Substitutions in a minibinder designed against FliW

The target is the flagellar assembly factor FliW from Thermodesulforhabdus norvegica.

Target sequence: MKIETTRFGIIEVADDRVITFPWGIPGFENVKRYVLIDHKDTPFRWLQAVDEPSLAFVVCPPEIIGIQYNIPAEKLEPLEAENQEDAVVMTLISFDREKNIIRFHIRSPLIFSLSNRKAYQWTMDAGEVKKYVNLPEGMEWQDIHVE

Starting binder: MSEEERRFRRRLERLRRRFLALLEAGEMFFEAYGESIEPEKREFLRKLEEIERSGGDAKEKIRLIKELMRAFLPVLEELSSSSSSSSPYAFRRR

In silico complex, binder last:
């Protein structure tokens, strides 16, 4: 299929590469179809909306910043995932151009099902983070900004 | 090698990986705005190589790399609830 993007022009993507967010992403609930576009030879990917040329998100594997998520089984149920191995977690990244700050959104990752090609944003409560996120060796929880 | 030295070496490797990730993320975002930081990225990579080749121990190299990171872009690892702030991670072309 051909996808219009403001960033990459018209790109051609195999139809089976489309990932459905059945509930959208919070704030963009009416935008449900996305594709992952590689960024050069880096671990970063664009999560490009199929139906909104100007809308994309940046994601990376959590291991890039040294964290690991333990996904509870109930968080896999919305995806109808067969097991933990079918689930992939990606960390959202943003750039605050006004402050020149790059933010890694640890508490609200995206969970993808490889087999079902579905995904959703898992937003953790502040009290849940320590339960589901393993920190890098030598880092303490007080070393991480929490808002 | 002592246990303390092994701890600092592991911290150094983790810090190096974070700095490289920061450089790539910065380049990616600036390119999305139609701007290149390739010369700046190359200069920071050169400085990182100089630090790694230096004769200092891991603790000193950690200090030097942190100073280099502060010169590039601030990095904030942030834990946030996105339910009320629906756009902080959306990237839209201006």
């Amino acid at each position: 299929m051909k996808i219009e993007t403001t960033r990459f022009g018209i790109i051609e993507v195999a139809d089976d590469r489309v990932i459905t967010f059945p509930w959208g992403i919070p704030g963009f609930e009416n935008v449900k179809r996305y594709v992952l576009i590689d960024h050069k030879d880096t671990p970063f990917r664009w999560l490009q909306a199929v139906d909104e040329p100007s809308l994309a998100f940046v994601v990376c594997p959590p291991e890039i910043i040294g964290i690991q998520y333990n996904i509870p089984a109930e968080k896999l149920e919305p995806l109808e995932a067969e097991n933990q191995e079918d689930a992939v977690v990606m960390t959202l990244i943003s750039f605050d151009r006004e402050k020149n700050i790059i933010r890694f959104h640890i508490r609200s990752p995206l969970i993808f099902s490889l087999s079902n090609r579905k995904a959703y944003q898992w937003t953790m409560d502040a009290g849940e983070v320590k339960k589901y996120v393993n920190l890098p060796e030598g880092m303490e929880w007080q070393d991480i900004h929490v808002e | 090698m002592s246990e303390e030295e092994r701890r600092f070496r592991r911290r150094l490797e983790r810090l190096r990986r974070r700095f490289l990730a920061l450089l790539e993320a910065g380049e990616m975002f600036f390119e999305a705005y139609g701007e290149s930081i390739e010369p700046e990225k190359r200069e920071f990579l050169r400085k990182l190589e100089e630090i790694e080749r230096s004769g200092g121990d891991a603790k000193e190299k950690i200090r030097l790399i942190k100073e280099l990171m502060r010169a590039f872009l601030p990095v904030l690892e942030e834990l946030s609830s996105s339910s009320s702030s629906s756009s902080p991670y959306a990237f839209r072309r201006r």

All structures, and whether each change helps or hurts binding, are computed predictions that no measurement has confirmed.

1. The starting binder is the first template and receives R14S, L73S and P88D. L73 lies against target N100 and I102, while R14 grazes target E137 and P88 grazes target S94 and H105. The mutant comes out ahead in the prediction and becomes the template. D88 forms a backbone hydrogen bond to target S94, perhaps steadying the binder's tail, whereas S14 and S73 touch little. No substitution can be credited alone.

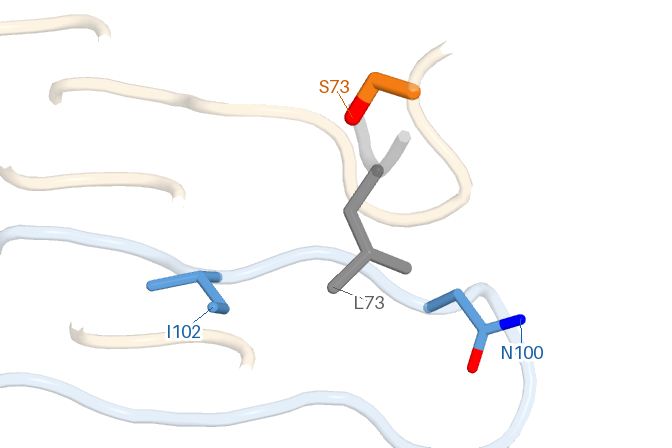
L73S beside target N100 and I102, with the old side chain gray, the new one orange and target residues blue. Dashes in these pictures mark polar contacts in a single prediction; the description keeps to bonds found in a majority of the models.

2. F29Y, E35S and E78R alter a ring set among target V58, I93, F95 and I102, and two glutamates paired with target R97 and R103. Together they are predicted to be harmless, and the template stays. The pose shifts and both salt bridges vanish, suggesting that neither is essential. Y29 keeps target V58 and F95 and hydrogen-bonds to the backbone of target I93.

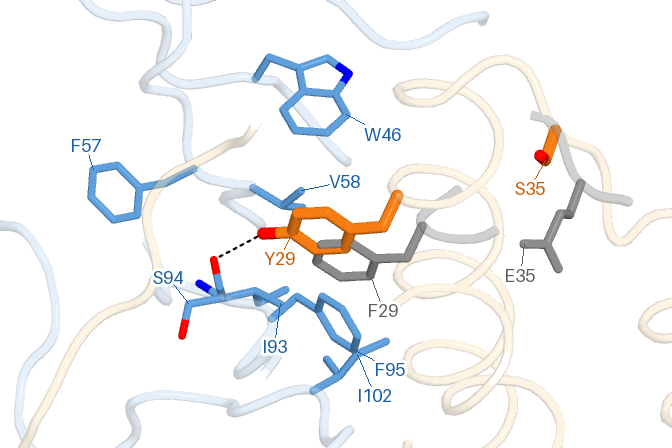
F29Y and E35S with target V58, I93, F95 and I102.

3. S86L, R92S and R94I change the tail, where S86 and R92 hydrogen-bond to target P26 and S54, respectively, and R94 has no lasting partner. The result is a predicted loss. Both hydrogen bonds disappear as the binder shifts, and the new contact of I94 with target F57 apparently fails to compensate.

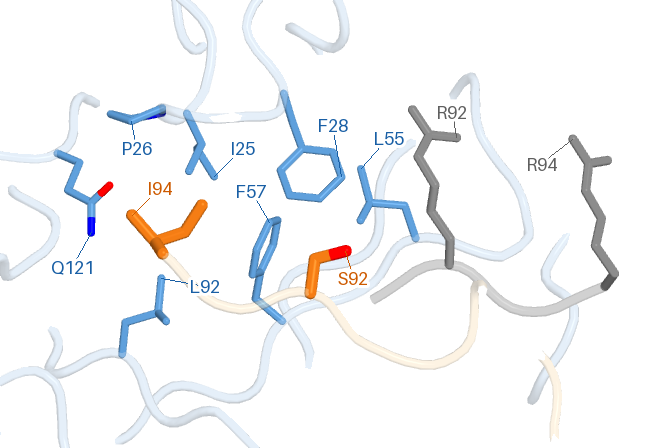
R92S and R94I near target F28, L55 and F57, with the old binder laid onto the new pose.

4. R18Y, L22I and G26A lie along the first helix. R18 touches target I65, L22 rests on target I102, and G26 only brushes it. This mutant is computed to be favorable and replaces the template. In a shifted pose, Y18 meets target I65, F104, M139 and I144 and hydrogen-bonds to the backbone of target H145, while I22 and A26 both contact target I102. An aromatic ring plausibly suits this nonpolar patch better than arginine, and alanine favors a helix, though the contributions are not separated.

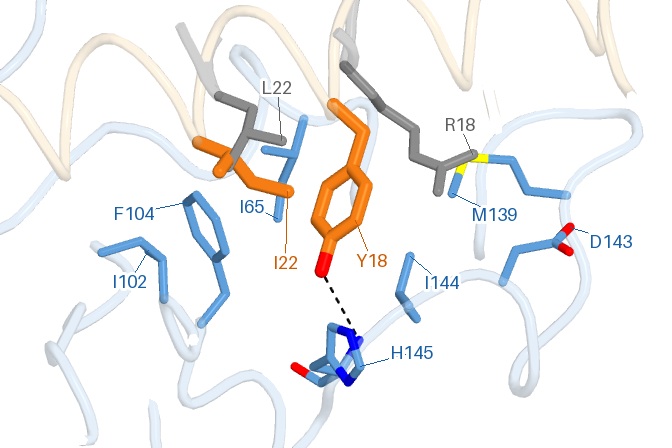
R18Y and L22I with target I65, I102, F104, M139, I144 and H145.

5. The next mutant carries M28R, Y89L and A90P. M28 nestles among target H39, F44, R45, W46 and V58, while Y89 and A90 share target F57. A large predicted loss follows. The binder moves, R28 reaches only target P43, and L89 scarcely meets the target, although P90 keeps alanine's contacts. A charge probably fits poorly in methionine's largely hydrophobic site.

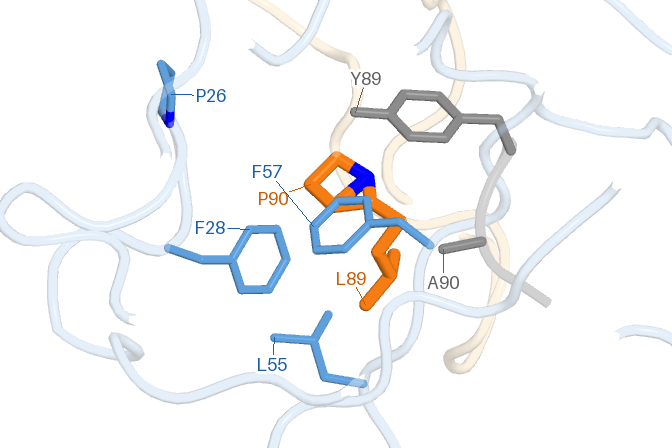
Y89L and A90P near target F28 and F57, with the old binder laid onto the new pose.

6. M28W changes the same methionine, alongside K66V, which removes a salt bridge to target D143, and R93E, at a contact with target T6. The mutant comes out far behind in the prediction. No reliable pose emerges, so its contacts are unknown. Tryptophan may be too bulky for the site, but the other substitutions could also be responsible.

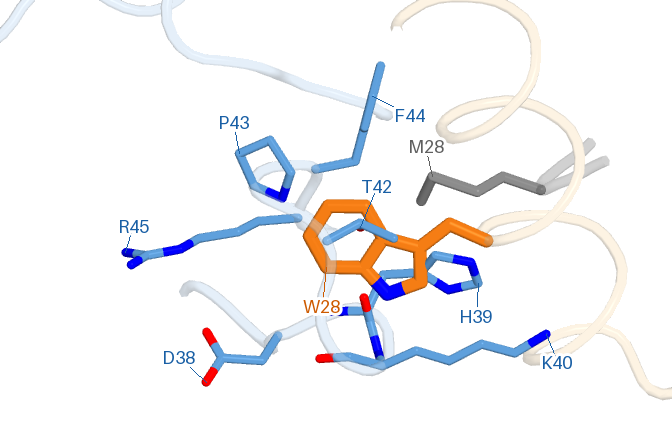
M28W near target H39, F44 and R45, with the mutant laid onto the template's pose.

7. F29K, E31R and S87R replace the ring in the target's V58, I93 and F95 cluster, a glutamate paired with target K40, and a serine skimming target F95 and R97. The combination is predicted to be very harmful. K29 retains only target F95 and sits near target R97, R31 faces target K40, and R87 finds no partner. Lost packing and repulsion between positive charges are the likely causes.

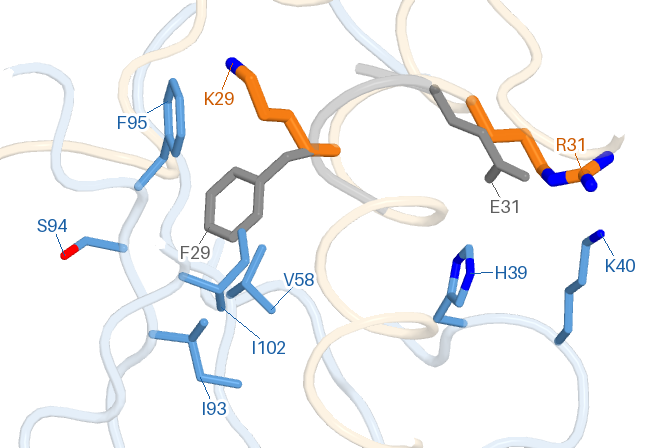
F29K and E31R with target K40, V58, I93 and F95.

8. F29W and E31R revisit that ring and salt bridge, joined by S85R at a serine with no steady contact. They are computed to be unfavorable. R85 gains a backbone hydrogen bond to target R97, but R31 again confronts target K40, and W29 touches only target F95. Since tyrosine was tolerated, the site seems to suit a single aromatic ring.

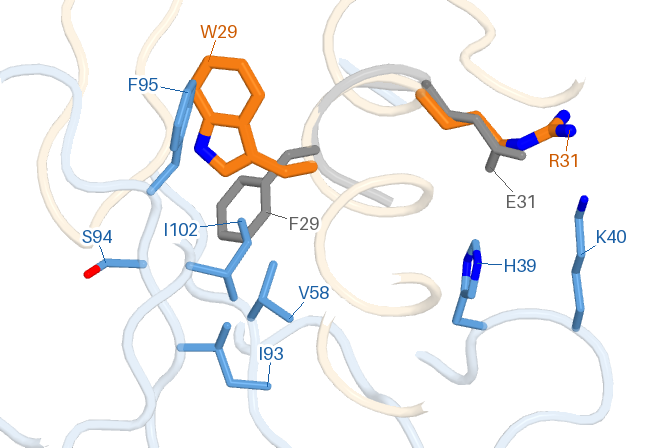
F29W and E31R with target K40, V58, I93 and F95.

9. R11I, R17Y and R92D remove three arginines. R11 bonds to target G138 and D143, R17 lightly touches target E63, I64 and G66, and R92 pairs with target E52. The prediction is essentially unchanged, and the template is kept. I11 still rests on target G138, Y17 grazes target I64, and D92 loses contact, so these salt bridges appear dispensable.

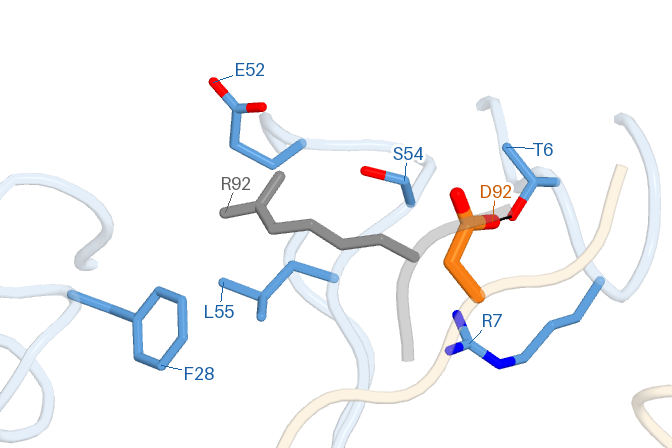
R92D near target R7, E52 and S54.

10. R11Q and E31Q neutralize the partners of target D143 and K40, while F30Y alters a ring lying on target F95. This mutant falls behind in the prediction. Q11 keeps its hydrogen bond to target G138, Y30 adds one to target N100, and Q31 bonds to target H39 and K40. Because R11 proved replaceable, the lost charge at binder position 31 is a likelier cause, though F30Y may contribute.

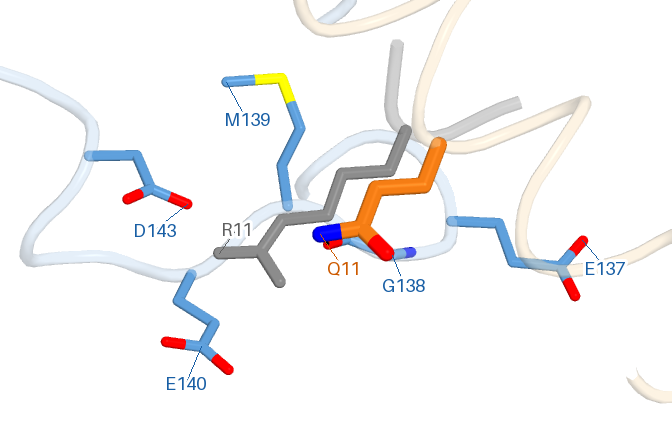
R11Q with target G138 and D143.

11. R17W and F91V change an arginine at the edge of the interface and a phenylalanine whose backbone hydrogen-bonds to that of target A56. The pair is computed to be strongly unfavorable. W17 only skims target I64, while V91 keeps the backbone bond and adds target W46. Binder S73 and L76 lose target N100, but the local contacts do not explain so large an effect.

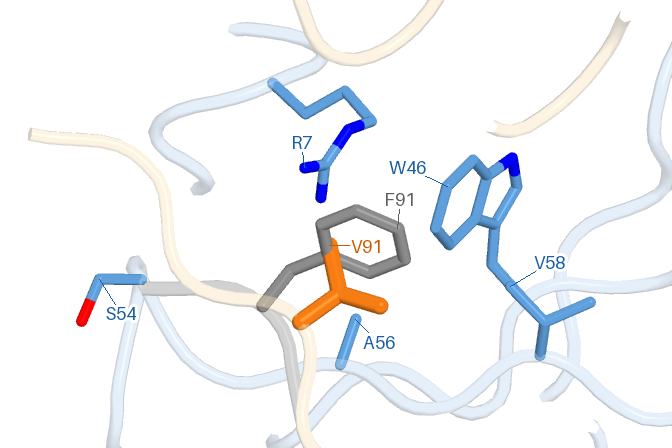
F91V with target W46 and A56.

12. S14K, E24Q and Y89F come next. S14 fits against target P136 and M139 and hydrogen-bonds to the backbone of target E137. E24 touches target T42 and F44, and Y89 touches target F57, S94 and H105. The set is predicted to be harmful. K14 keeps only target P136, Q24 only target F44, and F89 moves to target R7 and W46. Binder position 14 may prefer a small residue, consistent with the earlier R14S mutant.

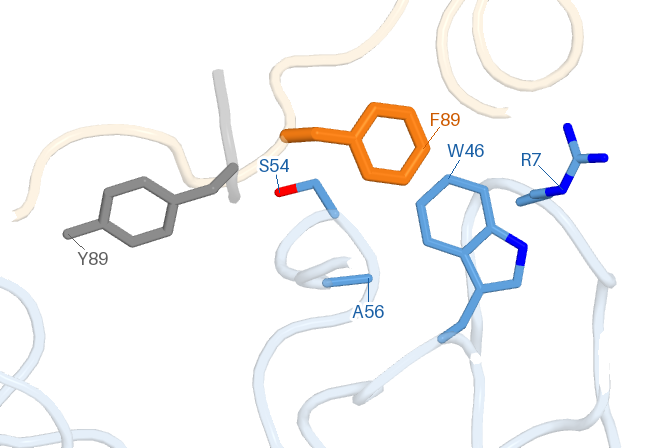
Y89F near target R7 and W46, with the old binder laid onto the new pose.

13. Y33R replaces a tyrosine with no steady contact, and S73P a serine hydrogen-bonded to the backbone of target N100. They yield a predicted gain, and both enter the template. P73 sits against target N100 and I101, where its compact, rigid ring may fit well. R33 lies near the like-charged target R97, so its contacts offer no explanation.

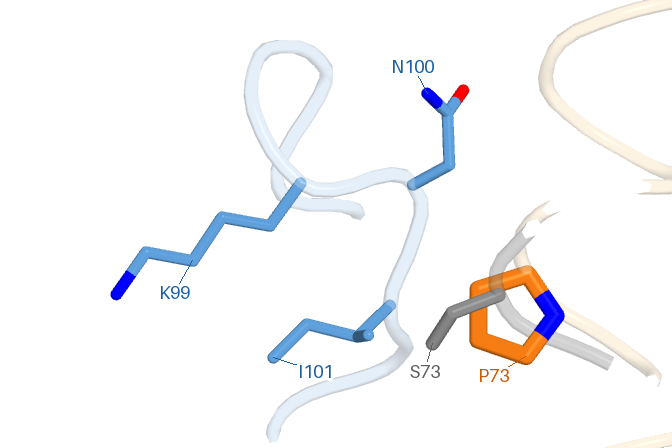
S73P with target K99, N100 and I101.

14. A26K, F30L and F91H alter residues resting on target I102, F95 and S94, respectively. The predicted loss is large. K26 touches target F95 and I102, L30 keeps target F95, and H91 meets target W46 and A56. The pose shifts, and binder Y18 leaves target F104. A long, charged side chain at binder position 26 may displace the helix, although the lost phenylalanines could matter too.

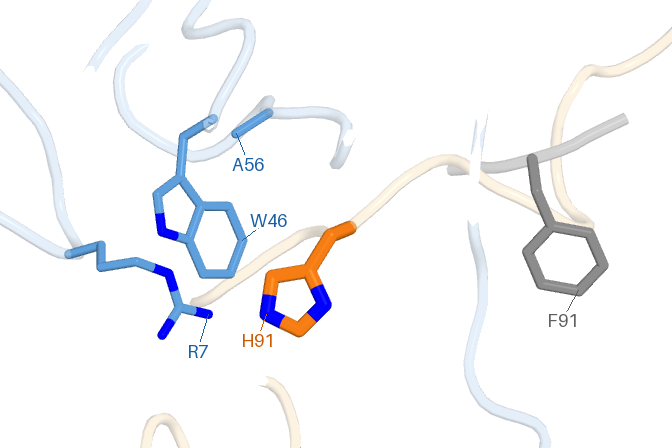
F91H near target W46 and A56, with the old binder laid onto the new pose.

15. S84G changes a serine with no regular partner, and A90P an alanine touching target F28 and L55. The mutant comes out about level in the prediction and is not adopted. G84 stays free and P90 keeps target L55. This tolerance suggests that M28R or Y89L, more than the proline, caused the predicted loss in mutant 5.

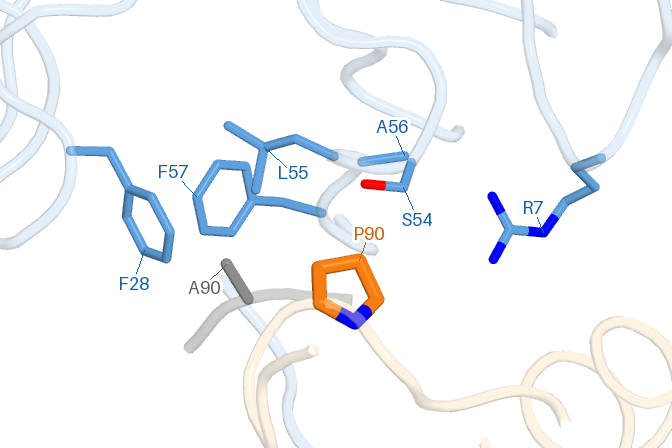
A90P near target F28 and L55.

16. A26R, P73F and R92F replace the alanine on target I102, the proline on target N100 and I101, and an arginine brushing target H105. The prediction puts this mutant far behind. R26 hydrogen-bonds to target N100 and F92 meets target R7 and W46, but F73 loses contact and the binder shifts. As with lysine, bulk at binder position 26 may disturb the helix's fit.

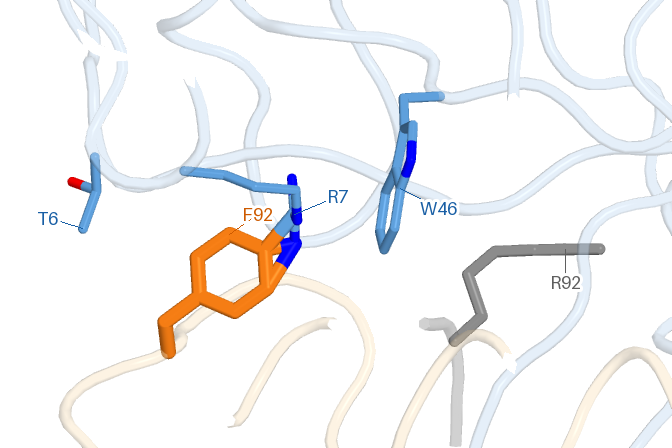
R92F near target R7 and W46, with the old binder laid onto the new pose.

The best design is mutant 13, which comes out far ahead of the start in the prediction and has a confidently modelled interface. It carries R14S, R18Y, L22I, G26A, Y33R, L73P and P88D.

Final binder: MSEEERRFRRRLESLRRYFLAILEAAEMFFEARGESIEPEKREFLRKLEEIERSGGDAKEKIRLIKELMRAFPPVLEELSSSSSSSSDYAFRRR

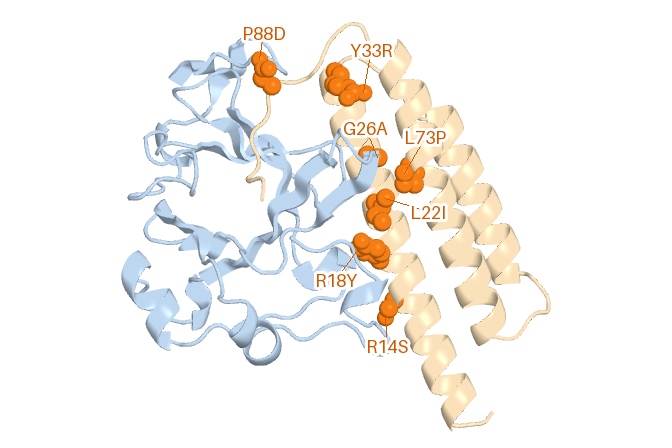
The final complex, with the target pale blue, the binder pale orange and side chains that differ from the start as orange spheres.

The predictions favor a first helix that lays nonpolar side chains closely along FliW, although every substitution was tested in combination. Binder Y18 covers target F104, M139 and I144, I22 and a small A26 meet target I102, and M28 fits against target F44, W46 and V58. Binder position 29 suits phenylalanine or tyrosine beside target V58 and F95. Around this core, the favored binder residues are serine at 14, glutamate at 31 opposite target K40, and proline at 73 against target N100 and I101. Binder F30, Y89 and F91 are best retained, for less clear reasons, while positions 11, 84 and 90 allow some change. The predictions argue against long basic side chains at binder positions 14, 26, 28 and 29, tryptophan at 28 or 29, and a positive charge facing target K40.